# Substitutions in an antibody Fv against an Azospirillum DUF2783 protein

The target was a DUF2783 domain-containing protein from Azospirillum: MTDNLPARVAALELLVEQLIYERVMMTDSPDTAVRTAMGMLTQMASERPGVPPAAVGALADVLAQVMMRLEESR

The starting Fv, with VH and VL each numbered sequentially, was: VH: EVQLVQSGAEVKKPGASVKVSCKASGYTFTNYLIHWVRQAPGQGLEWIGGIFVLVGKTFYRRKFQGRVTMTADTSTSTVYMELSSLRSEDTAVYYCAREKITEYYFDYWGQGTLVTVSS VL: DVQVTQSPSSLSASVGDRVTITCRSSESLRYSDGKNRLSWYLHKPGKAPQLLIYEASNRASGVPDRFSGSGSGTDFTLTISSLQPEDFATYYCQQDLFLRSTFGQGTKVEIK

This is the structural model for those sequences.
Amino acid sequence: MTDNLPARVAALELLVEQLIYERVMMTDSPDTAVRTAMGMLTQMASERPGVPPAAVGALADVLAQVMMRLEESR
Amino acid sequence: EVQLVQSGAEVKKPGASVKVSCKASGYTFTNYLIHWVRQAPGQGLEWIGGIFVLVGKTFYRRKFQGRVTMTADTSTSTVYMELSSLRSEDTAVYYCAREKITEYYFDYWGQGTLVTVSS
Amino acid sequence: DVQVTQSPSSLSASVGDRVTITCRSSESLRYSDGKNRLSWYLHKPGKAPQLLIYEASNRASGVPDRFSGSGSGTDFTLTISSLQPEDFATYYCQQDLFLRSTFGQGTKVEIK
Repeated sequence: MTDNLPARVAALELLVEQLIYERVMMTDSPDTAVRTAMGMLTQMASERPGVPPAAVGALADVLAQVMMRLEESR
Repeated sequence: EVQLVQSGAEVKKPGASVKVSCKASGYTFTNYLIHWVRQAPGQGLEWIGGIFVLVGKTFYRRKFQGRVTMTADTSTSTVYMELSSLRSEDTAVYYCAREKITEYYFDYWGQGTLVTVSS
Repeated sequence: DVQVTQSPSSLSASVGDRVTITCRSSESLRYSDGKNRLSWYLHKPGKAPQLLIYEASNRASGVPDRFSGSGSGTDFTLTISSLQPEDFATYYCQQDLFLRSTFGQGTKVEIK
């Protein structure tokens, strides 16, 4: 059975979210850092053929969740 | 040329809902947030909320939480703002505006949509 | 929440006058990148708001040289060096520090 795949993906997304959060919190301007990352992601997606829209969406979703955590921590 | 074209004026009764659209053209839609700002008669500009159109994530001013829903359709480059449980004080001109994800200002605005709430 | 407060609420001036509007933020809008997350907008009845100044001091494209912005941190100023008849409007400062934006209450500039 491969029925644990959604759980494994969720765990990886949470781990990636936490690592990004910790990384941006090490900067002097965490909100600028995450906005820059989002801008780079959207630019990469528009410039690279073959990047699936769903993959861009998943990455953007993780970055947006980091932004929400930053707002809540104020 | 950058354009944000909004839907036409609406007249609603208290307790109803209104849905205003904002169609973007002339730029890469997914590189920007879309914000909604309103101005009631005799009042200043009031920020309502915004949306990351790429992923549909929304951020609302607390006083509107629970009454406002913003959605985006990337295939038509259109954002929608729906406001429910309307009251007379919701009478205002509603504007959409864009903000590039990497910036901190609203550079282009829609023409505005008058929403009138009256019994 | 970050609050921004404008002064004055309204003013009357003659064509050619120097007009100064202030905006004060409840917390610093400048971070280590040196950018102030403050903008100024012009708004006339029946028209969309128009961006005048971004990052406290940068004029938006097409904005006349008579408009200038200054200040940093918590205290900001919009200056119109020589008021023209088309400059009667309401002016707003806006903070955009994080996701949640706030506008000042507005300054109505009336031409005598």

All structures and binding outcomes here came from prediction, and none was measured.

## VH Lys100→Leu with VL Phe98→Glu and Arg100→Ser

Our model suggested that VH Lys100→Leu in CDR-H3, with VL Phe98→Glu and Arg100→Ser in CDR-L3, hindered recognition of the target. The substitutions removed two positive charges and replaced an aromatic ring with an acid. Neither the starting design nor this mutant could be placed reliably on the target, so no contact explained the loss.

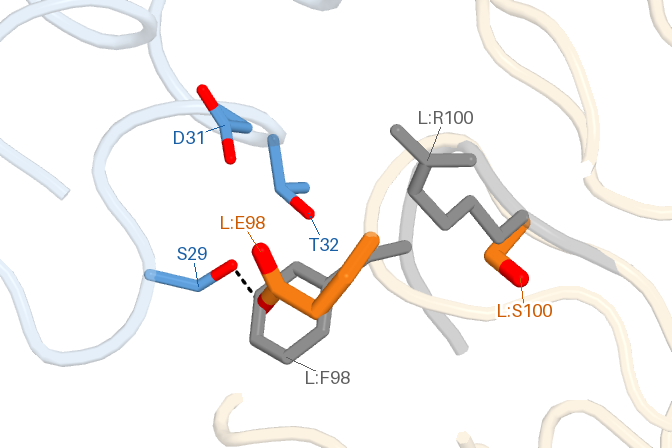
VL Phe98→Glu and Arg100→Ser near target Ser29, Asp31 and Thr32, with the old binder laid onto the new pose, old side chains in gray, new ones in orange and target residues in blue. Only one of the repeated predictions is pictured each time, with dashes for its possible hydrogen bonds; the description keeps to bonds found in a majority of the models.

## VH Val55→Thr

The predicted effect of VH Val55→Thr on affinity was detrimental. Threonine kept the branched shape of this CDR-H2 residue but exchanged a methyl for a hydroxyl. The position may have preferred a nonpolar group, although the binding mode was uncertain with either residue.

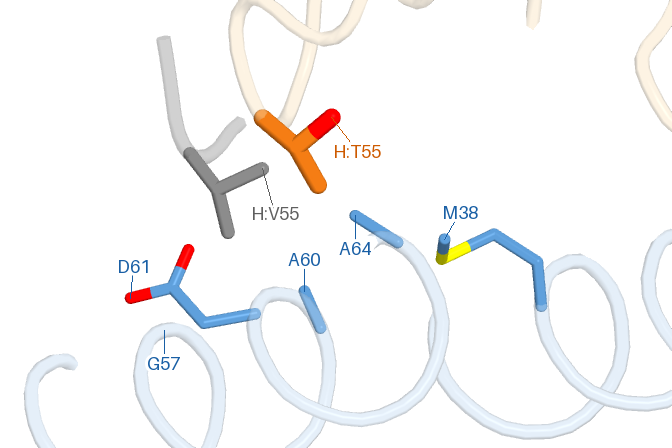
VH Val55→Thr near target Met38, Gly57, Ala60, Asp61 and Ala64.

## VH Leu54→Trp and Glu99→Trp with VL Ser32→Asn

Carrying VH Leu54→Trp, VH Glu99→Trp and VL Ser32→Asn, the binder formed a weaker modelled interaction than the starting design. Bulky rings entered CDR-H2 and CDR-H3, while an amide replaced a hydroxyl in CDR-L1. With no dependable pose and several simultaneous changes, the cause remained open.

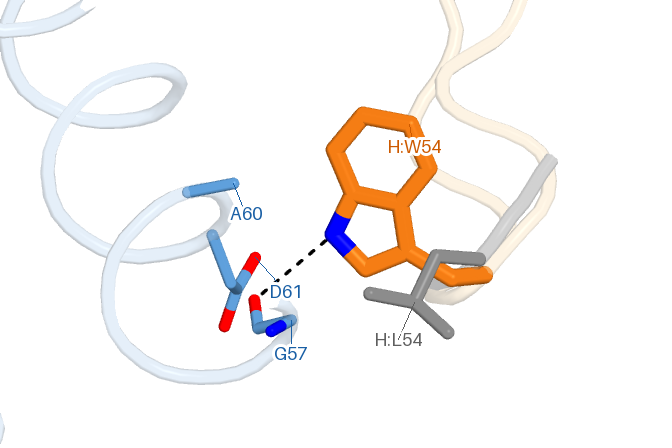
VH Leu54→Trp near target Gly57, Ala60 and Asp61, with the old binder laid onto the new pose.

## VL Glu27→Asp

The prediction was that VL Glu27→Asp left recognition about the same. This CDR-L1 substitution kept the negative charge on a shorter side chain, and the aspartate made no lasting contact with the target. It was not carried forward.

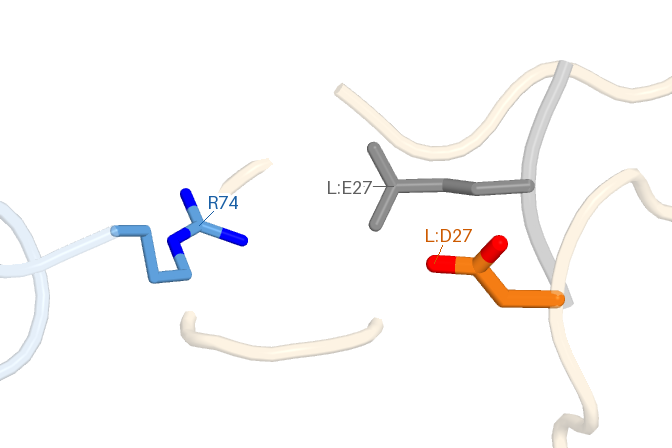
VL Glu27→Asp near target Arg74.

## VH Ile101→Thr

No appreciable effect on affinity was expected from VH Ile101→Thr. The smaller, more polar CDR-H3 residue rested against target Gly39, but the uncertain starting pose allowed no comparison with isoleucine. The starting sequence remained the best design so far.

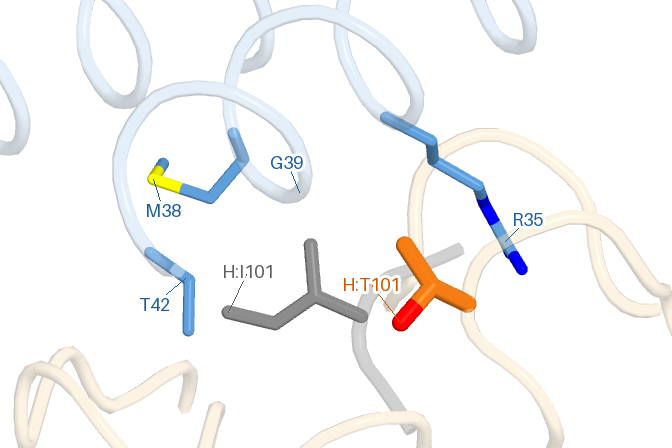
VH Ile101→Thr near target Arg35, Met38, Gly39 and Thr42.

## VH Val55→Ile and Tyr104→Leu with VL Arg100→Ser

With VH Val55→Ile, VH Tyr104→Leu and VL Arg100→Ser, the computed interaction was weaker than that of the best design so far. CDR-H2 gained a little bulk, CDR-H3 lost an aromatic ring and its hydroxyl, and CDR-L3 lost a charge. The complex was too uncertain to show which mattered.

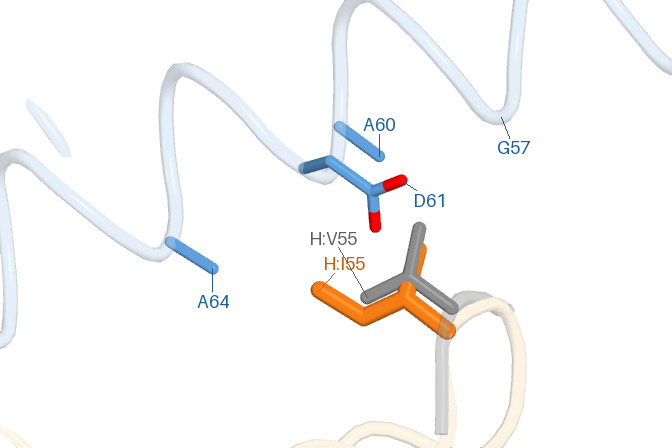
VH Val55→Ile near target Gly57, Ala60, Asp61 and Ala64.

## VH Thr30→Leu

Our model suggested that VH Thr30→Leu made little difference to recognition. A larger hydrocarbon replaced a small polar side chain in CDR-H1, and the binder's placement stayed unresolved. Threonine was retained.

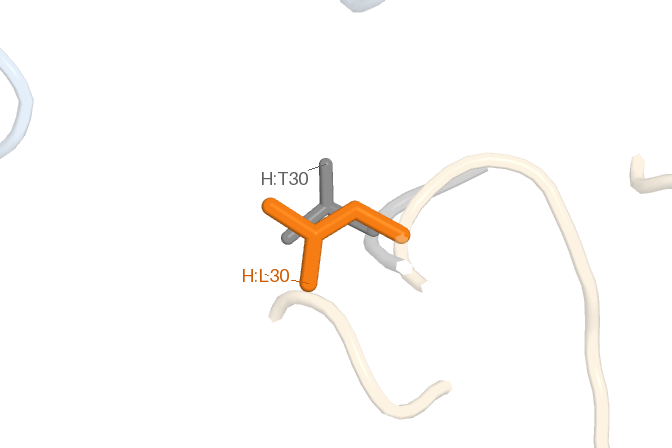
VH Thr30→Leu, with no target residue close enough to be drawn.

## VL Arg100→Ser

On its own, VL Arg100→Ser had a detrimental effect on predicted affinity. No trustworthy contacts were available, but the result hinted that length or positive charge was useful at this CDR-L3 position. Serine might therefore have contributed to the losses in both earlier mutants that contained it.

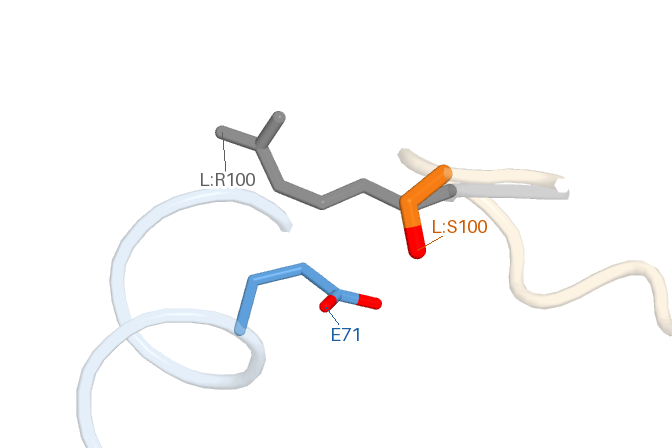
VL Arg100→Ser near target Glu71.

## VH Thr102→Arg with VL Tyr31→His and Leu99→Asn

The mutant carrying VH Thr102→Arg, VL Tyr31→His and VL Leu99→Asn was predicted to bind more weakly than the best design so far. It added a long cation to CDR-H3, shrank a ring in CDR-L1 and made a hydrophobic CDR-L3 position polar. Without a settled pose, no single substitution could be blamed.

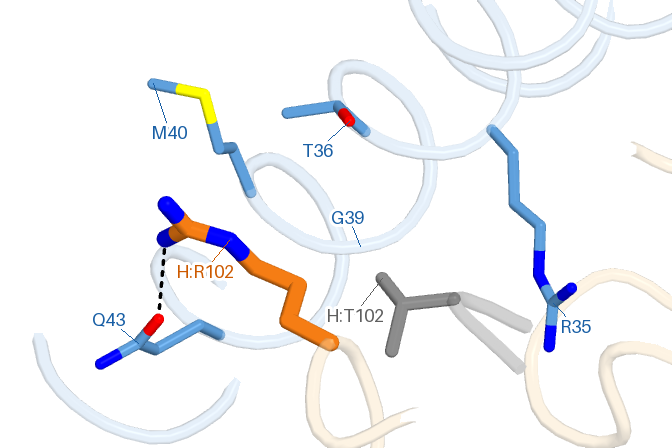
VH Thr102→Arg near target Arg35, Thr36, Gly39, Met40 and Gln43.

## VH Phe59→Tyr

Modelling indicated that VH Phe59→Tyr hindered recognition. The only addition was a hydroxyl on a CDR-H2 ring. Such a group can be costly if buried without a partner, but the pose was too doubtful to confirm that here. The starting design was kept.

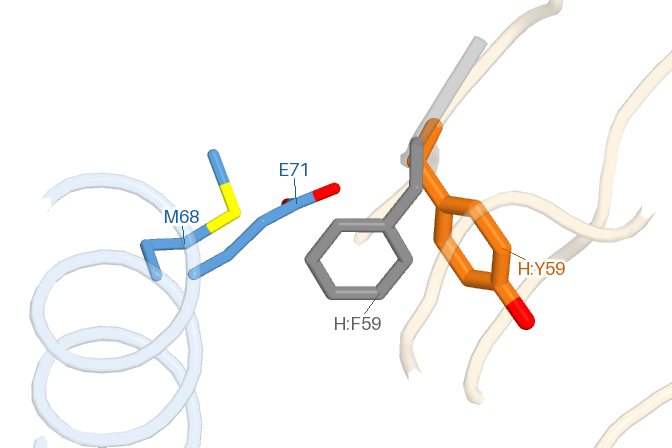
VH Phe59→Tyr near target Met68 and Glu71.

## VL Arg100→Lys

The computed effect of VL Arg100→Lys on affinity was beneficial. Whereas the arginine version could not be placed reliably, lysine lay against target Glu71 and formed a salt bridge with it. An acidic partner fitted the earlier loss with serine. Since arginine is also positive, lysine's advantage presumably came from its reach or its smaller charged tip. This mutant became the best design so far.

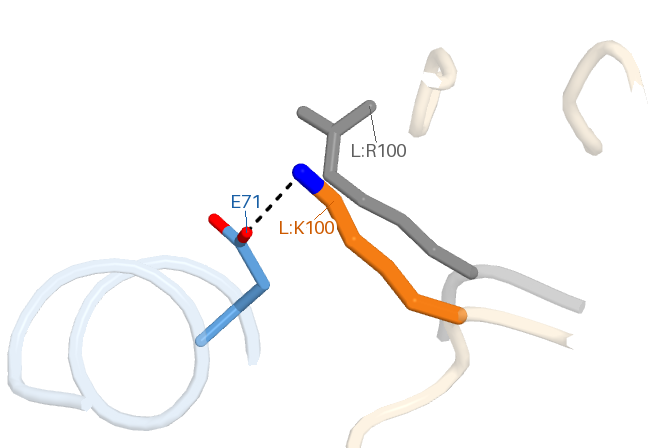
VL Arg100→Lys near target Glu71.

## VH Leu33→Phe

Carrying VH Leu33→Phe, the binder formed a stronger predicted interaction than the best design so far. Leucine at this CDR-H1 position had made no consistent contact, whereas the larger ring reached target Met38. Aromatic rings pair well with methionine's flexible, sulfur-containing side chain, which may have helped.

Elsewhere, VH Phe52 gained contact with target Thr42 and Ala60, and VH Leu54 shifted from target Ala60 to Thr42. VH Tyr104 lost its hydrogen bond to target Asp31, and VL Tyr31 lost touch with target Asp28. The substitution was carried forward alongside VL Lys100.

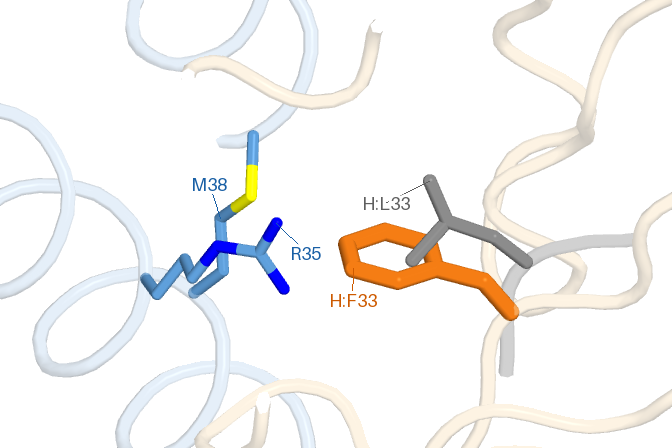
VH Leu33→Phe near target Arg35 and Met38.

## VH Leu54→Ile

Our model suggested that VH Leu54→Ile did not appreciably affect recognition. Isoleucine kept this CDR-H2 position against target Thr42 and also reached Val56, while VL Phe98 gained contact with target Pro30. The extra contacts brought no evident benefit, perhaps because the two isomers offered similar nonpolar surface. Leucine stayed.

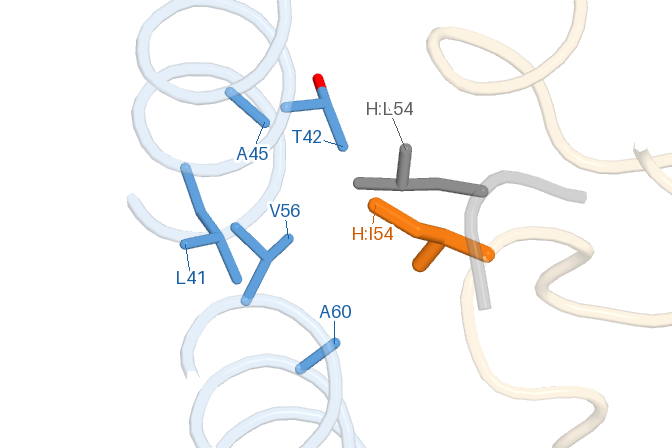
VH Leu54→Ile near target Leu41, Thr42, Ala45, Val56 and Ala60.

## VH Asn31→Leu and Glu99→Gln with VL Phe98→Tyr

Together, VH Asn31→Leu, VH Glu99→Gln and VL Phe98→Tyr had a beneficial effect on predicted affinity. In CDR-H1, asparagine's hydrogen bond to target Thr42 gave way to leucine packing, which threonine's methyl group can support. In CDR-H3, glutamate had formed a salt bridge with target Arg35, whereas neutral glutamine only grazed it.

In CDR-L3, tyrosine preserved the ring's contacts with target Asp31, Leu70, Glu71 and Arg74 but not Met67, and its backbone hydrogen bond moved from target Asp31 to Arg35. A hydroxyl-bearing ring plausibly suited this partly charged patch.

VH Leu54, Val55 and Ile101 also gained packing against target Ala60, Asp61 and Gly39, respectively. Meanwhile, VH Phe33 lost target Met38, and VH Phe52 lost target Thr42 and Ala60. All three substitutions were kept, though none could be credited individually.

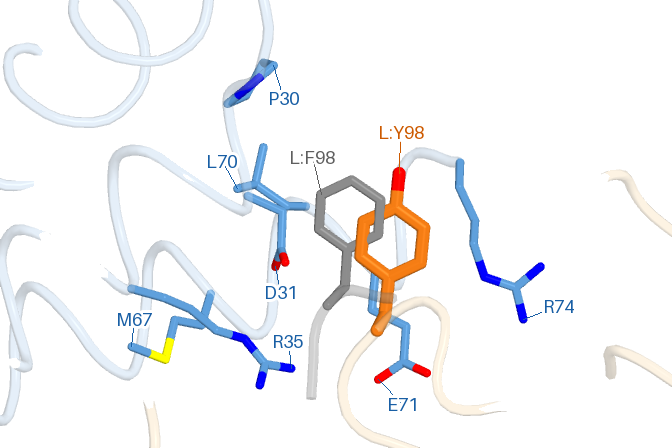
VL Phe98→Tyr near target Pro30, Asp31, Arg35, Met67, Leu70, Glu71 and Arg74.

## VL Leu99→Gln

With VL Leu99→Gln, the modelled interaction was weaker than that of the best design so far. This CDR-L3 leucine had nestled against target Met67 and Met68. Glutamine kept Met67 and gained a backbone hydrogen bond to target Glu71, but lost Met68. VH Phe33 picked up target Met67, while the hydrogen bond from VH Tyr104 to target Asp31, present again in the parent design, disappeared. A polar amide was probably a poor match for the methionine patch, and leucine was retained.

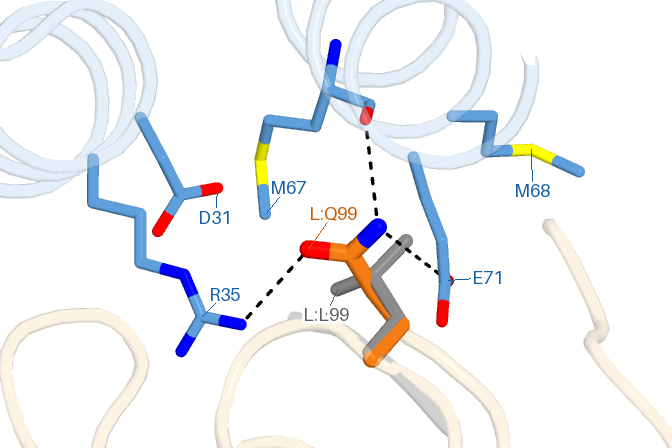
VL Leu99→Gln near target Asp31, Arg35, Met67, Met68 and Glu71.

## The resulting design and the target's preferences

The best design overall combined VH Asn31→Leu, Leu33→Phe and Glu99→Gln with VL Phe98→Tyr and Arg100→Lys: VH: EVQLVQSGAEVKKPGASVKVSCKASGYTFTLYFIHWVRQAPGQGLEWIGGIFVLVGKTFYRRKFQGRVTMTADTSTSTVYMELSSLRSEDTAVYYCARQKITEYYFDYWGQGTLVTVSS VL: DVQVTQSPSSLSASVGDRVTITCRSSESLRYSDGKNRLSWYLHKPGKAPQLLIYEASNRASGVPDRFSGSGSGTDFTLTISSLQPEDFATYYCQQDLYLKSTFGQGTKVEIK

It was predicted to bind far better than the start, with moderate confidence in the modelled interface.

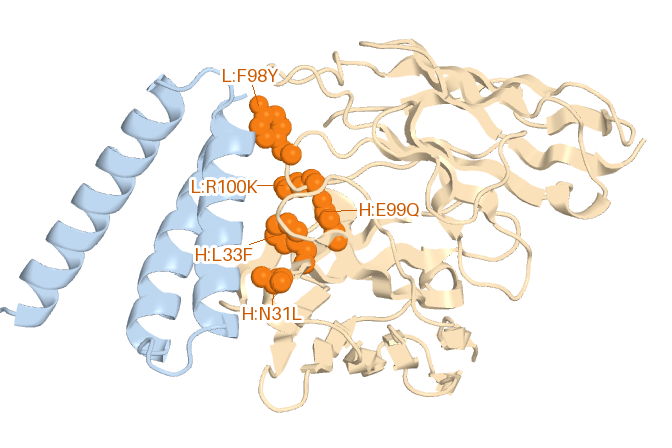
The whole final complex, with the target in pale blue, the binder in pale orange and side chains that differ from the start as orange spheres.

In CDR-L3, the predictions favored an aromatic ring at VL 98 against target Asp31, Leu70, Glu71 and Arg74, and hydrophobic leucine at VL 99 against target Met67 and Met68. They preferred lysine at VL 100, which in the final model engaged target Glu71 through packing and a backbone hydrogen bond.

CDR-L1 supplied polar and charged partners. VL Glu27 and Arg37 formed salt bridges with target Arg74 and Asp31, respectively, while VL Tyr31, Ser32 and Asp33 hydrogen-bonded along the target stretch from Asp28 to Thr32.

The favored VH surface was largely nonpolar, with Leu31, Phe52, Leu54, Val55 and Ile101 covering the target's helices at Met38, Gly39, Thr42, Ala60 and Asp61. The CDR-H3 backbone held target Arg35, and VH Tyr104 hydrogen-bonded to target Asp31. Phenylalanine was favored at VH 33, although its direct contact did not persist.

The predictions argued for avoiding serine at VL 100 and the added polarity of glutamine at VL 99, threonine at VH 55 or tyrosine at VH 59. Substitutions that fared worse only in combination remained unjudged individually.